Client: The target is the co-chaperonin GroES from Gammaproteobacteria.

Target sequence: MSIKPLNDRVLVKKATPETKTSGGIIVTDPKESNIGEVAFCGPGKCSEDGKHTPIGVKPGDRVIYAQYSGSEATIDGEKYLVMRADDIVGIVE

Starting antibody Fv: VH: EVQLLESGGGLVQPGGSLRLSCAASGFTLSKYLMSWVRQAPGKGLEWVSAISYLSTLKYYADSVKGRFTISRDNSKNTLYLQMNSLRDEDTAVYYCAKNGITGSYNDGDDWGQGTLVTVSS VL: DIQMTQSPSSLSASVGDRVTITCQASQDVGNWLNWYQQRPGKAPKLLIFEATNLQTGVPSRFSGSGSGTDFTFTISSLQPEDIATYYCQQEGSMPRTFGQGTKLEIK

This is the structural model for those sequences.
Amino acid sequence: MSIKPLNDRVLVKKATPETKTSGGIIVTDPKESNIGEVAFCGPGKCSEDGKHTPIGVKPGDRVIYAQYSGSEATIDGEKYLVMRADDIVGIVE
Amino acid sequence: EVQLLESGGGLVQPGGSLRLSCAASGFTLSKYLMSWVRQAPGKGLEWVSAISYLSTLKYYADSVKGRFTISRDNSKNTLYLQMNSLRDEDTAVYYCAKNGITGSYNDGDDWGQGTLVTVSS
Amino acid sequence: DIQMTQSPSSLSASVGDRVTITCQASQDVGNWLNWYQQRPGKAPKLLIFEATNLQTGVPSRFSGSGSGTDFTFTISSLQPEDIATYYCQQEGSMPRTFGQGTKLEIK
């Protein structure tokens, strides 16, 4: 199934941090991170002349998004956060 | 310096399988979206697959979906492409590529030299 | 999937000429458009990213323009070493897609 978000909507896959000690014991990160990966992007907001204002990220970018941003959606068994481009704070290198 | 070295190509019969490897050096592979791109002899470039930093997002061209699986082993700094149910039209040179990060020109795209896969009876 | 259509499919030009290649996307890809150069027997090389940005180490005679669906790649003064096939590629949507290529030859 192909997903094409409309306007400035972005589907983000959340990072799921895990930490292991040298002894193999899994230590779960106590705080959920606001880091994710852009899975799908819309073309950007559409202006009155039909042109789109480009979103500043593309599919594949690792991003930081605003805390508590986005609504969960499940598509083909995969969970995503659906948010607006303005909810993306920056790109992680 | 960044280097990408593909291997695992060869001659295979239709319906067969191959696993391509791409060994990375000079950078941490898990920091980048990594791609496979192929080129049939005398033809243009065809994007095949990509895998995200977290390996949770895997993308495929329609022509290979269901038959190819991209993966990586971060401990070996190596990207893989498992190719099953191979067809004559899969004959190509397969390149691996490191894709640049938005807004970071210094990281640029880097490509390997390619490995040839020949599918014939 | 977004189809990328390049024009022309091939062209011949003389050293010093201005060369223009166009690329049209079937859907809006914003500015997520790359231009690649591939010399015979070599891996592709990124020249232009995000439609207009010159990659580090690429000569300034290469440039790109456009956004949305219509993009242009220009060599301001063709040099003998510019013999290659040139490809556009969109990154605004998955799967990523290449144009069919433009083979450039010197007269």

Consultant: Every structure and outcome here is predicted, and none comes from measurement.

Client: Numbering sequentially along the heavy chain (HC) and light chain (LC), explain what LC W32Y does to binding.

Consultant: It leaves predicted binding about unchanged, so the start remains the working design. In CDR-L1, the tryptophan lies against target G56, V57 and K58 and hydrogen-bonds to the V57 backbone. With tyrosine the pose shifts, and a bond to the G56 backbone replaces the packing there, apparently an even trade.

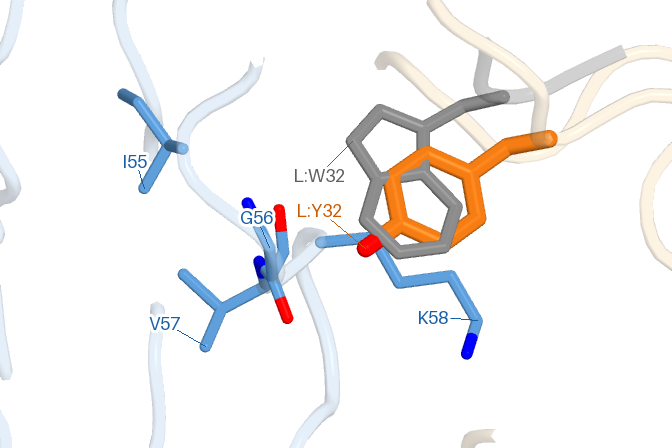
LC W32Y beside target I55 to K58, with the old side chain gray, the new one orange and target residues blue. Dashes in these pictures mark polar contacts in a single prediction; only those that persist from model to model count as bonds in the text.

Client: How does HC L54E fare against the working design?

Consultant: About equally in the predictions, so it is not kept. Either residue at this CDR-H2 position touches target A15 and E37 and bonds to E37 through its backbone. That bond needs no particular side chain, which may be why the nearby like charge is tolerated.

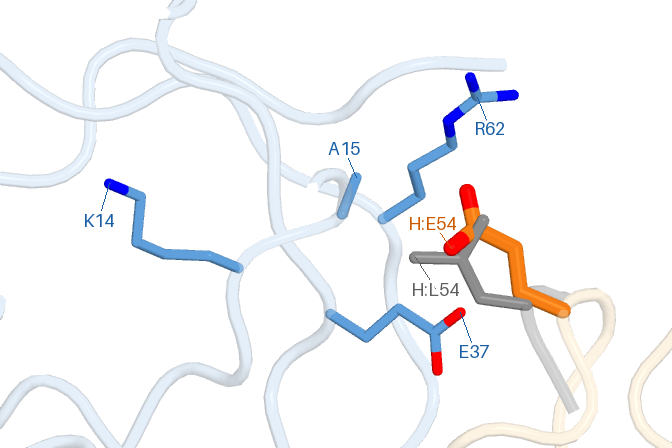
HC L54E with target K14, A15, E37 and R62.

Client: Would HC S52E/L57Y bind less well?

Consultant: Yes, it is predicted to, and it is dropped. In CDR-H2, HC S52 hydrogen-bonds to target E37, while HC L57 rests on target K13, E37 and A39. The variant cannot be placed reliably. Repulsion from E37 or crowding by tyrosine is plausible, but neither mutation is isolated.

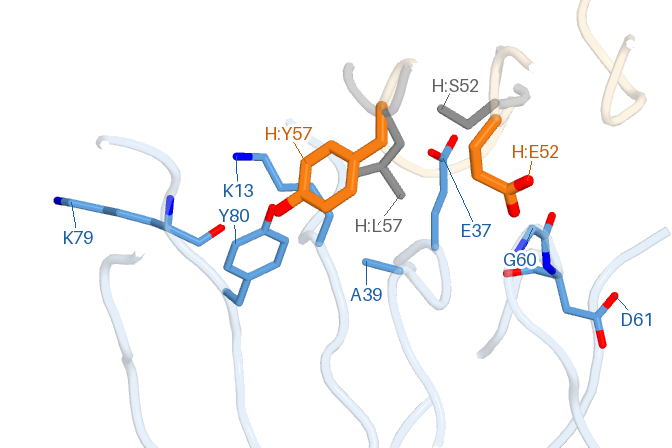
HC S52E/L57Y laid onto the earlier pose, near target K13, E37 and A39.

Client: What does LC R96T do to binding?

Consultant: Predicted binding stays much the same, and arginine stays. This CDR-L3 residue only grazes target K58 and P59, and threonine makes no lasting contact, so there seems little to lose.

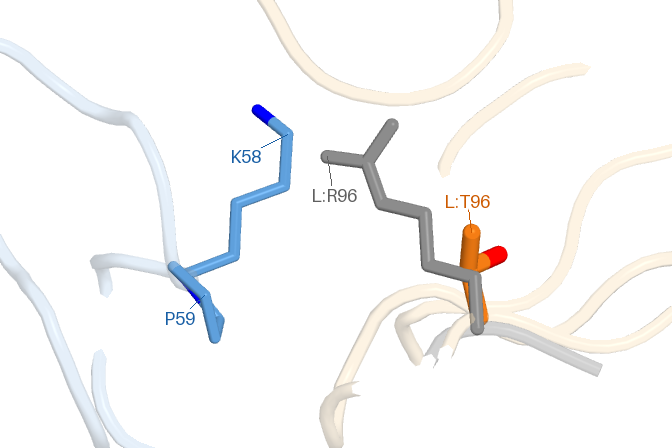
LC R96T with target K58 and P59.

Client: Briefly, how does HC I101H compare?

Consultant: It is modelled as about equal and is not adopted. The CDR-H3 isoleucine leans on target E93, whereas histidine finds no steady partner, suggesting that this packing contributes little.

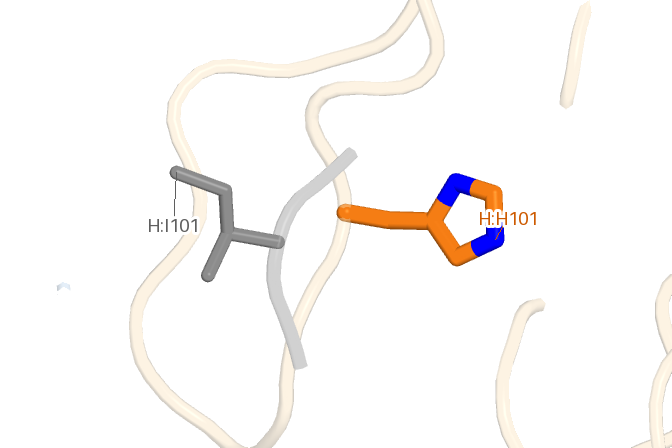
HC I101H, with the old binder laid onto the new pose.

Client: Would HC I101P bind less well than the working design?

Consultant: No, it is predicted to bind better, and it joins the working design. Proline gives up target E93 and merely brushes K58, while HC Y59 loses its bond to the target A39 backbone. These contacts do not explain the gain. Proline restricts the backbone, so it may favor a useful CDR-H3 shape.

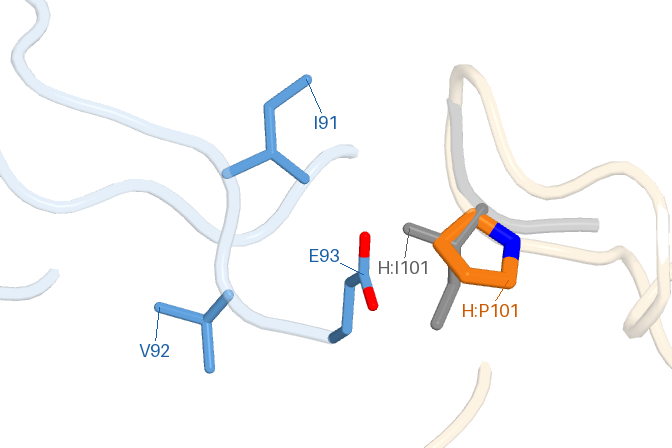
HC I101P with target I91, V92 and E93.

Client: Explain the effect of LC V29T.

Consultant: Computed binding is essentially unchanged, so valine remains. Neither of these similarly sized residues makes steady contact with the target from this CDR-L1 position.

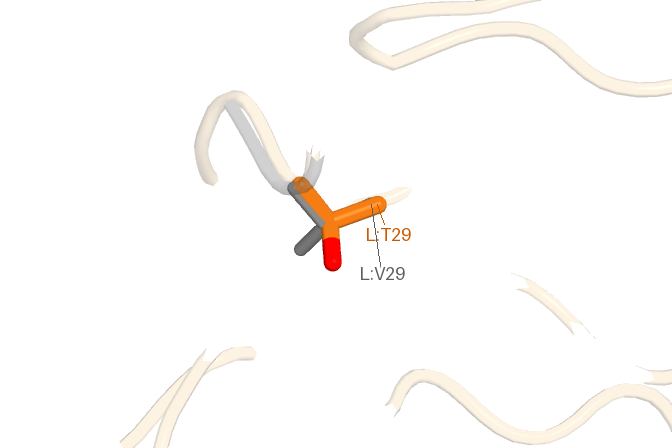
A close-up of LC V29T.

Client: How does HC Y32R fare?

Consultant: About equally by prediction, and it is set aside. The CDR-H1 tyrosine has no stable target contact. Arginine just reaches target E93, probably too loosely for the opposite charges to matter.

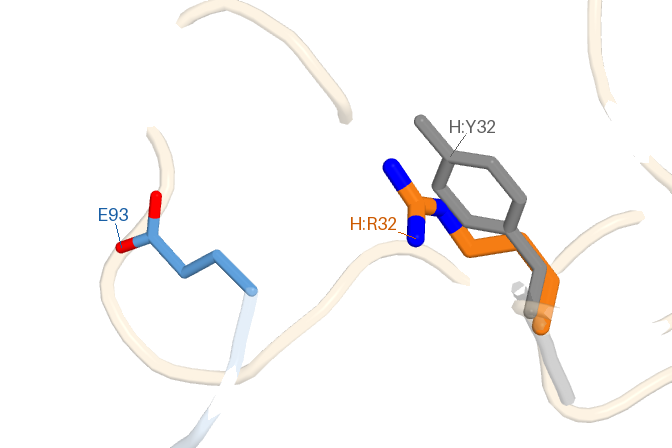
HC Y32R with target E93.

Client: Would HC Y53G weaken binding?

Consultant: No, predicted binding improves, and the glycine is carried forward. Before the mutation, this CDR-H2 tyrosine rests on target R62. Glycine instead bonds to target E37 through its backbone. The HC S30 backbone gains a bond to R62, HC L54 settles against R62 and HC T56 meets target K13, although HC S52 loses its packing on E37. Removing the ring may let the surrounding residues sit closer.

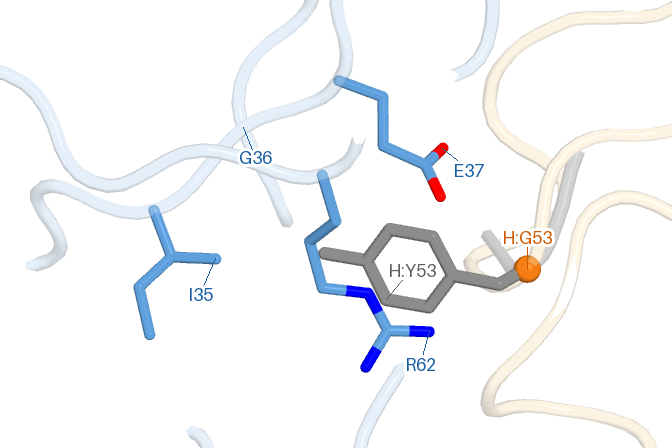
HC Y53G with target I35, G36, E37 and R62.

Client: What does HC S55E do to binding?

Consultant: It makes little predicted difference and is not kept. Serine and glutamate both only skim target E37 from CDR-H2. Elsewhere, LC G92 and LC S93 pick up target K4 while HC L54 loses target A15, changes that may offset each other.

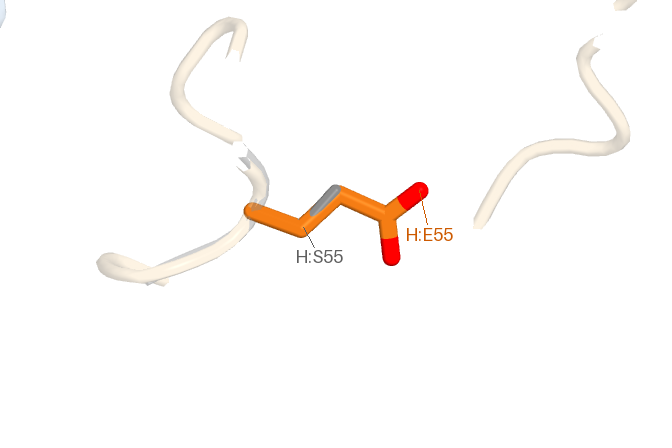
A close-up of HC S55E.

Client: In the next round, how does HC L33Y fare?

Consultant: Worse in the predictions, so leucine stays. In CDR-H1, leucine lightly touches target G60. Tyrosine presses against it, and LC R96 bonds to the target P59 backbone. Added contacts do not explain a loss, though the ring may be too bulky here.

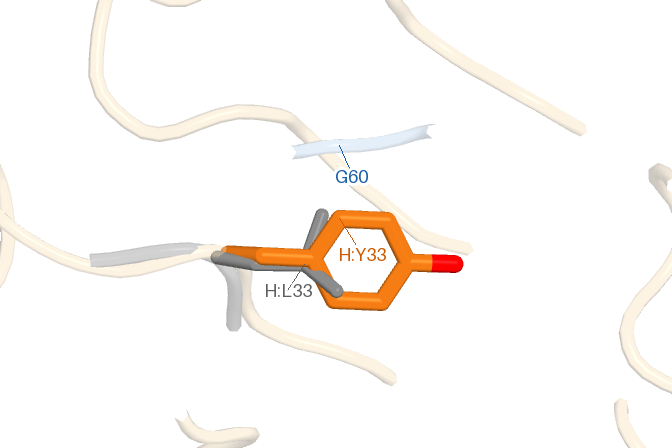
HC L33Y with target G60.

Client: Would HC S30T bind less well?

Consultant: No, it is expected to bind about as well, and serine stays. This CDR-H1 position bonds to target R62 through its backbone, which threonine preserves. LC R96 gains a bond to the target P59 backbone without evident benefit.

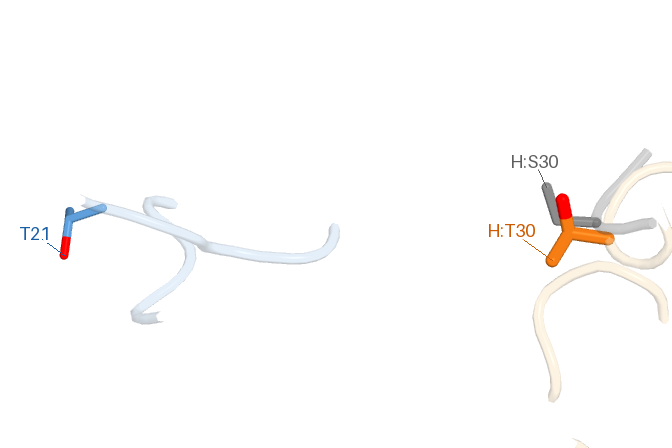
HC S30T with target T21.

Client: Explain what HC T56P does.

Consultant: It impairs predicted binding and is dropped. The CDR-H2 threonine lies against target K13 and bonds to target E37 through both backbone and side chain. Proline has neither an amide hydrogen nor a hydroxyl, and scarcely reaches E37. HC S55 gains bonds to E37, apparently not enough to compensate.

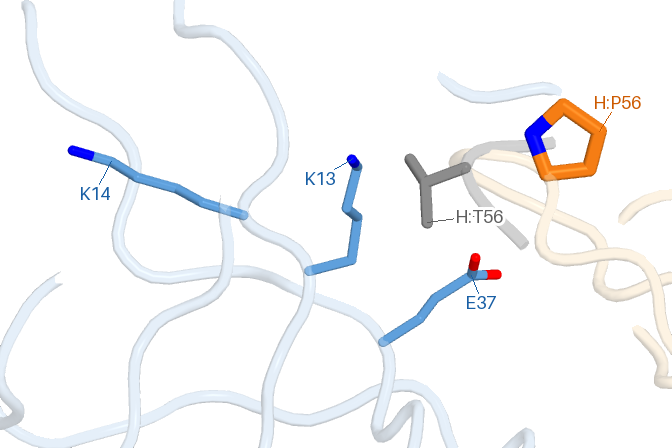
HC T56P with target K13, K14 and E37.

Client: How does HC Y59H fare?

Consultant: About equally as modelled, so tyrosine remains. In the working design it bonds from CDR-H2 to the backbones of target V38 and A39. Histidine holds no steady contact, while LC R96 gains its bond to target P59. The tyrosine's bonds appear dispensable.

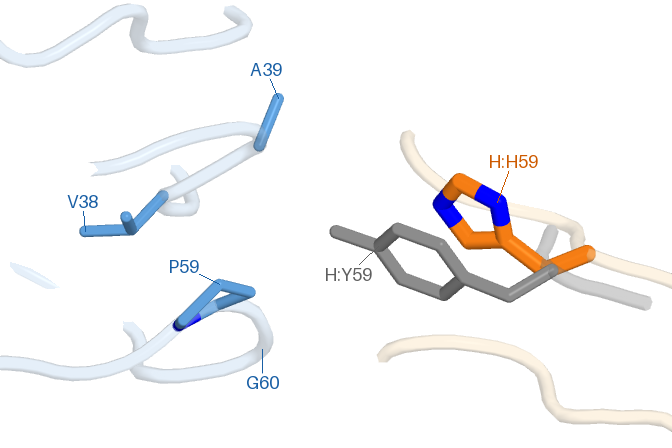
HC Y59H with target V38, A39, P59 and G60.

Client: Would HC S52D/T56I bind less well?

Consultant: Yes, far less well by prediction, and it is rejected. Both original hydroxyls bond to target E37, and HC T56 also contacts target K13. The variant has no dependable pose. Removing two donors while bringing an acid toward E37 is a likely cause, though the mutations' shares are unknown.

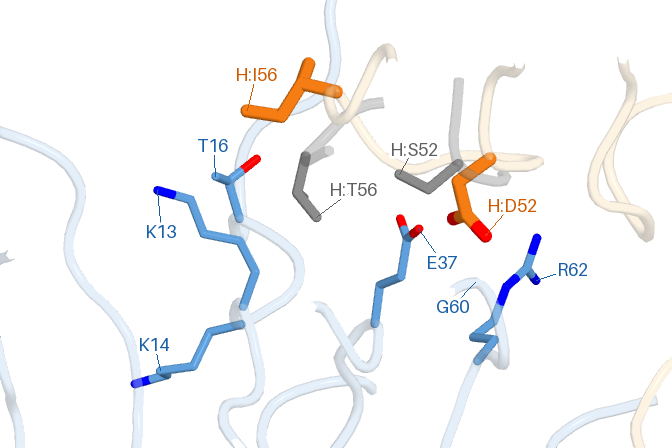
HC S52D/T56I with target residues including K13, E37 and R62.

Client: What does HC L33A do to binding?

Consultant: It weakens predicted binding, so leucine stays again. Alanine grazes target G60 just as leucine does, and LC R96 gains the bond to target P59, so the contacts leave the loss unexplained. With tyrosine also worse, leucine's size may suit the support of neighboring loops.

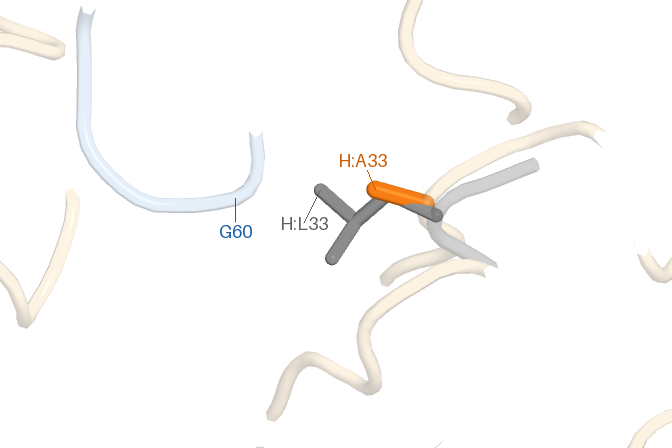
HC L33A with target G60.

Client: How does HC K31W/T102Q compare?

Consultant: It fares worse in the predictions and is discarded. In CDR-H1, tryptophan lies against target R62, which lysine only brushes. In CDR-H3, threonine bonds to target K58 and D61 and contacts I91, whereas glutamine just skims K58 and E93. That loss may outweigh the gains, which include HC L33 on target G60 and LC R96 on P59, but the two mutations are not separated.

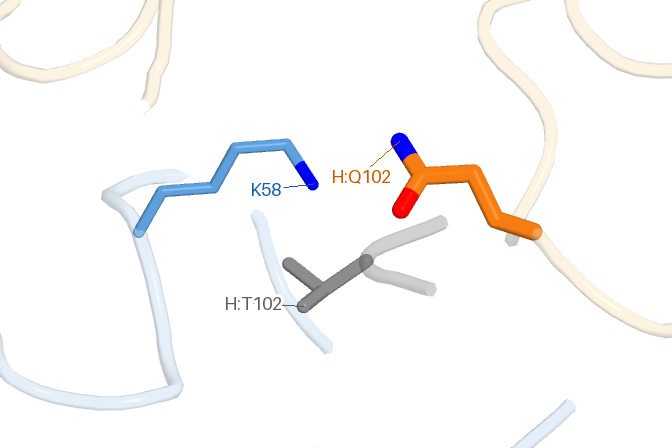
HC T102Q with target K58, the old binder laid onto the new pose.

Client: Would HC L57I/LC E91D bind less well?

Consultant: No, it is predicted to bind better, and both mutations are kept. Isoleucine retains leucine's contacts with target K13, E37 and A39. In CDR-L3, the shorter aspartate turns simple packing against target K58 into a salt bridge. HC Y59 gains packing on A39, while HC T56 loses its backbone bond to E37 and HC T102 its bond to K58. The salt bridge may help, but neither mutation can be credited alone.

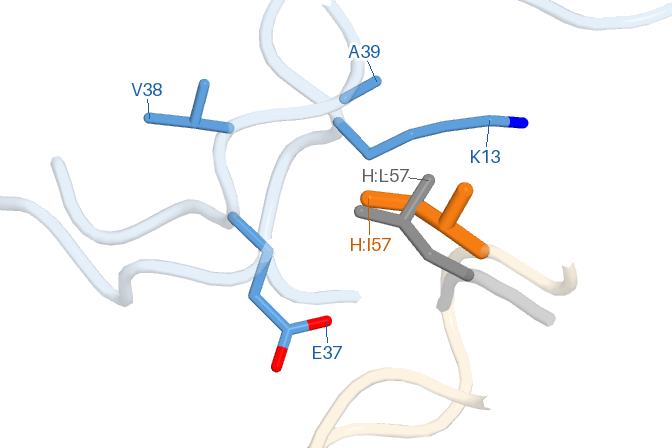
HC L57I with target K13, E37, V38 and A39.

Client: Which design is best overall?

Consultant: The one with HC Y53G/L57I/I101P and LC E91D. It is predicted to bind far better than the start, with moderate confidence in its interface.

Final design: VH: EVQLLESGGGLVQPGGSLRLSCAASGFTLSKYLMSWVRQAPGKGLEWVSAISGLSTIKYYADSVKGRFTISRDNSKNTLYLQMNSLRDEDTAVYYCAKNGPTGSYNDGDDWGQGTLVTVSS VL: DIQMTQSPSSLSASVGDRVTITCQASQDVGNWLNWYQQRPGKAPKLLIFEATNLQTGVPSRFSGSGSGTDFTFTISSLQPEDIATYYCQQDGSMPRTFGQGTKLEIK

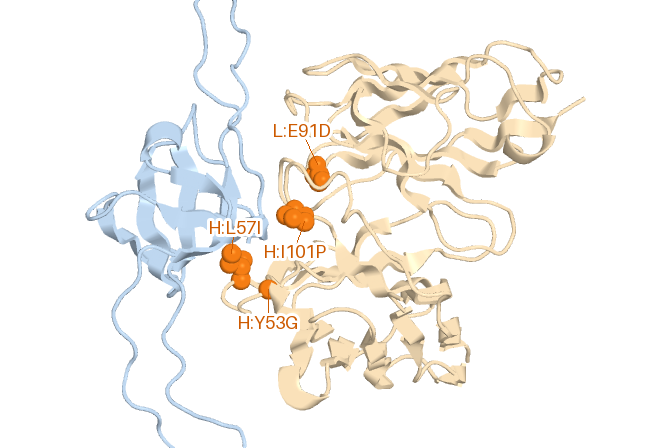
The final complex, with the target pale blue, the binder pale orange and side chains that differ from the start as orange spheres.

Client: What does this target want from a binder?

Consultant: The predictions favor hydrogen-bond donors around target E37: small hydroxyl side chains at HC 52 and 56, and the backbones of HC G53 and L54, with an aliphatic residue at HC 57 alongside. Around target K58 and D61, they favor an aromatic at LC 32, an acid at LC 91 and threonine at HC 102, preceded by proline.

They disfavor proline at HC 56, tyrosine or alanine in place of HC L33, and the paired mutations that put an acid at HC 52 or replace HC T102. Extra contacts alone are a poor guide, since the LC R96 bond to target P59 appears in both level and worse variants.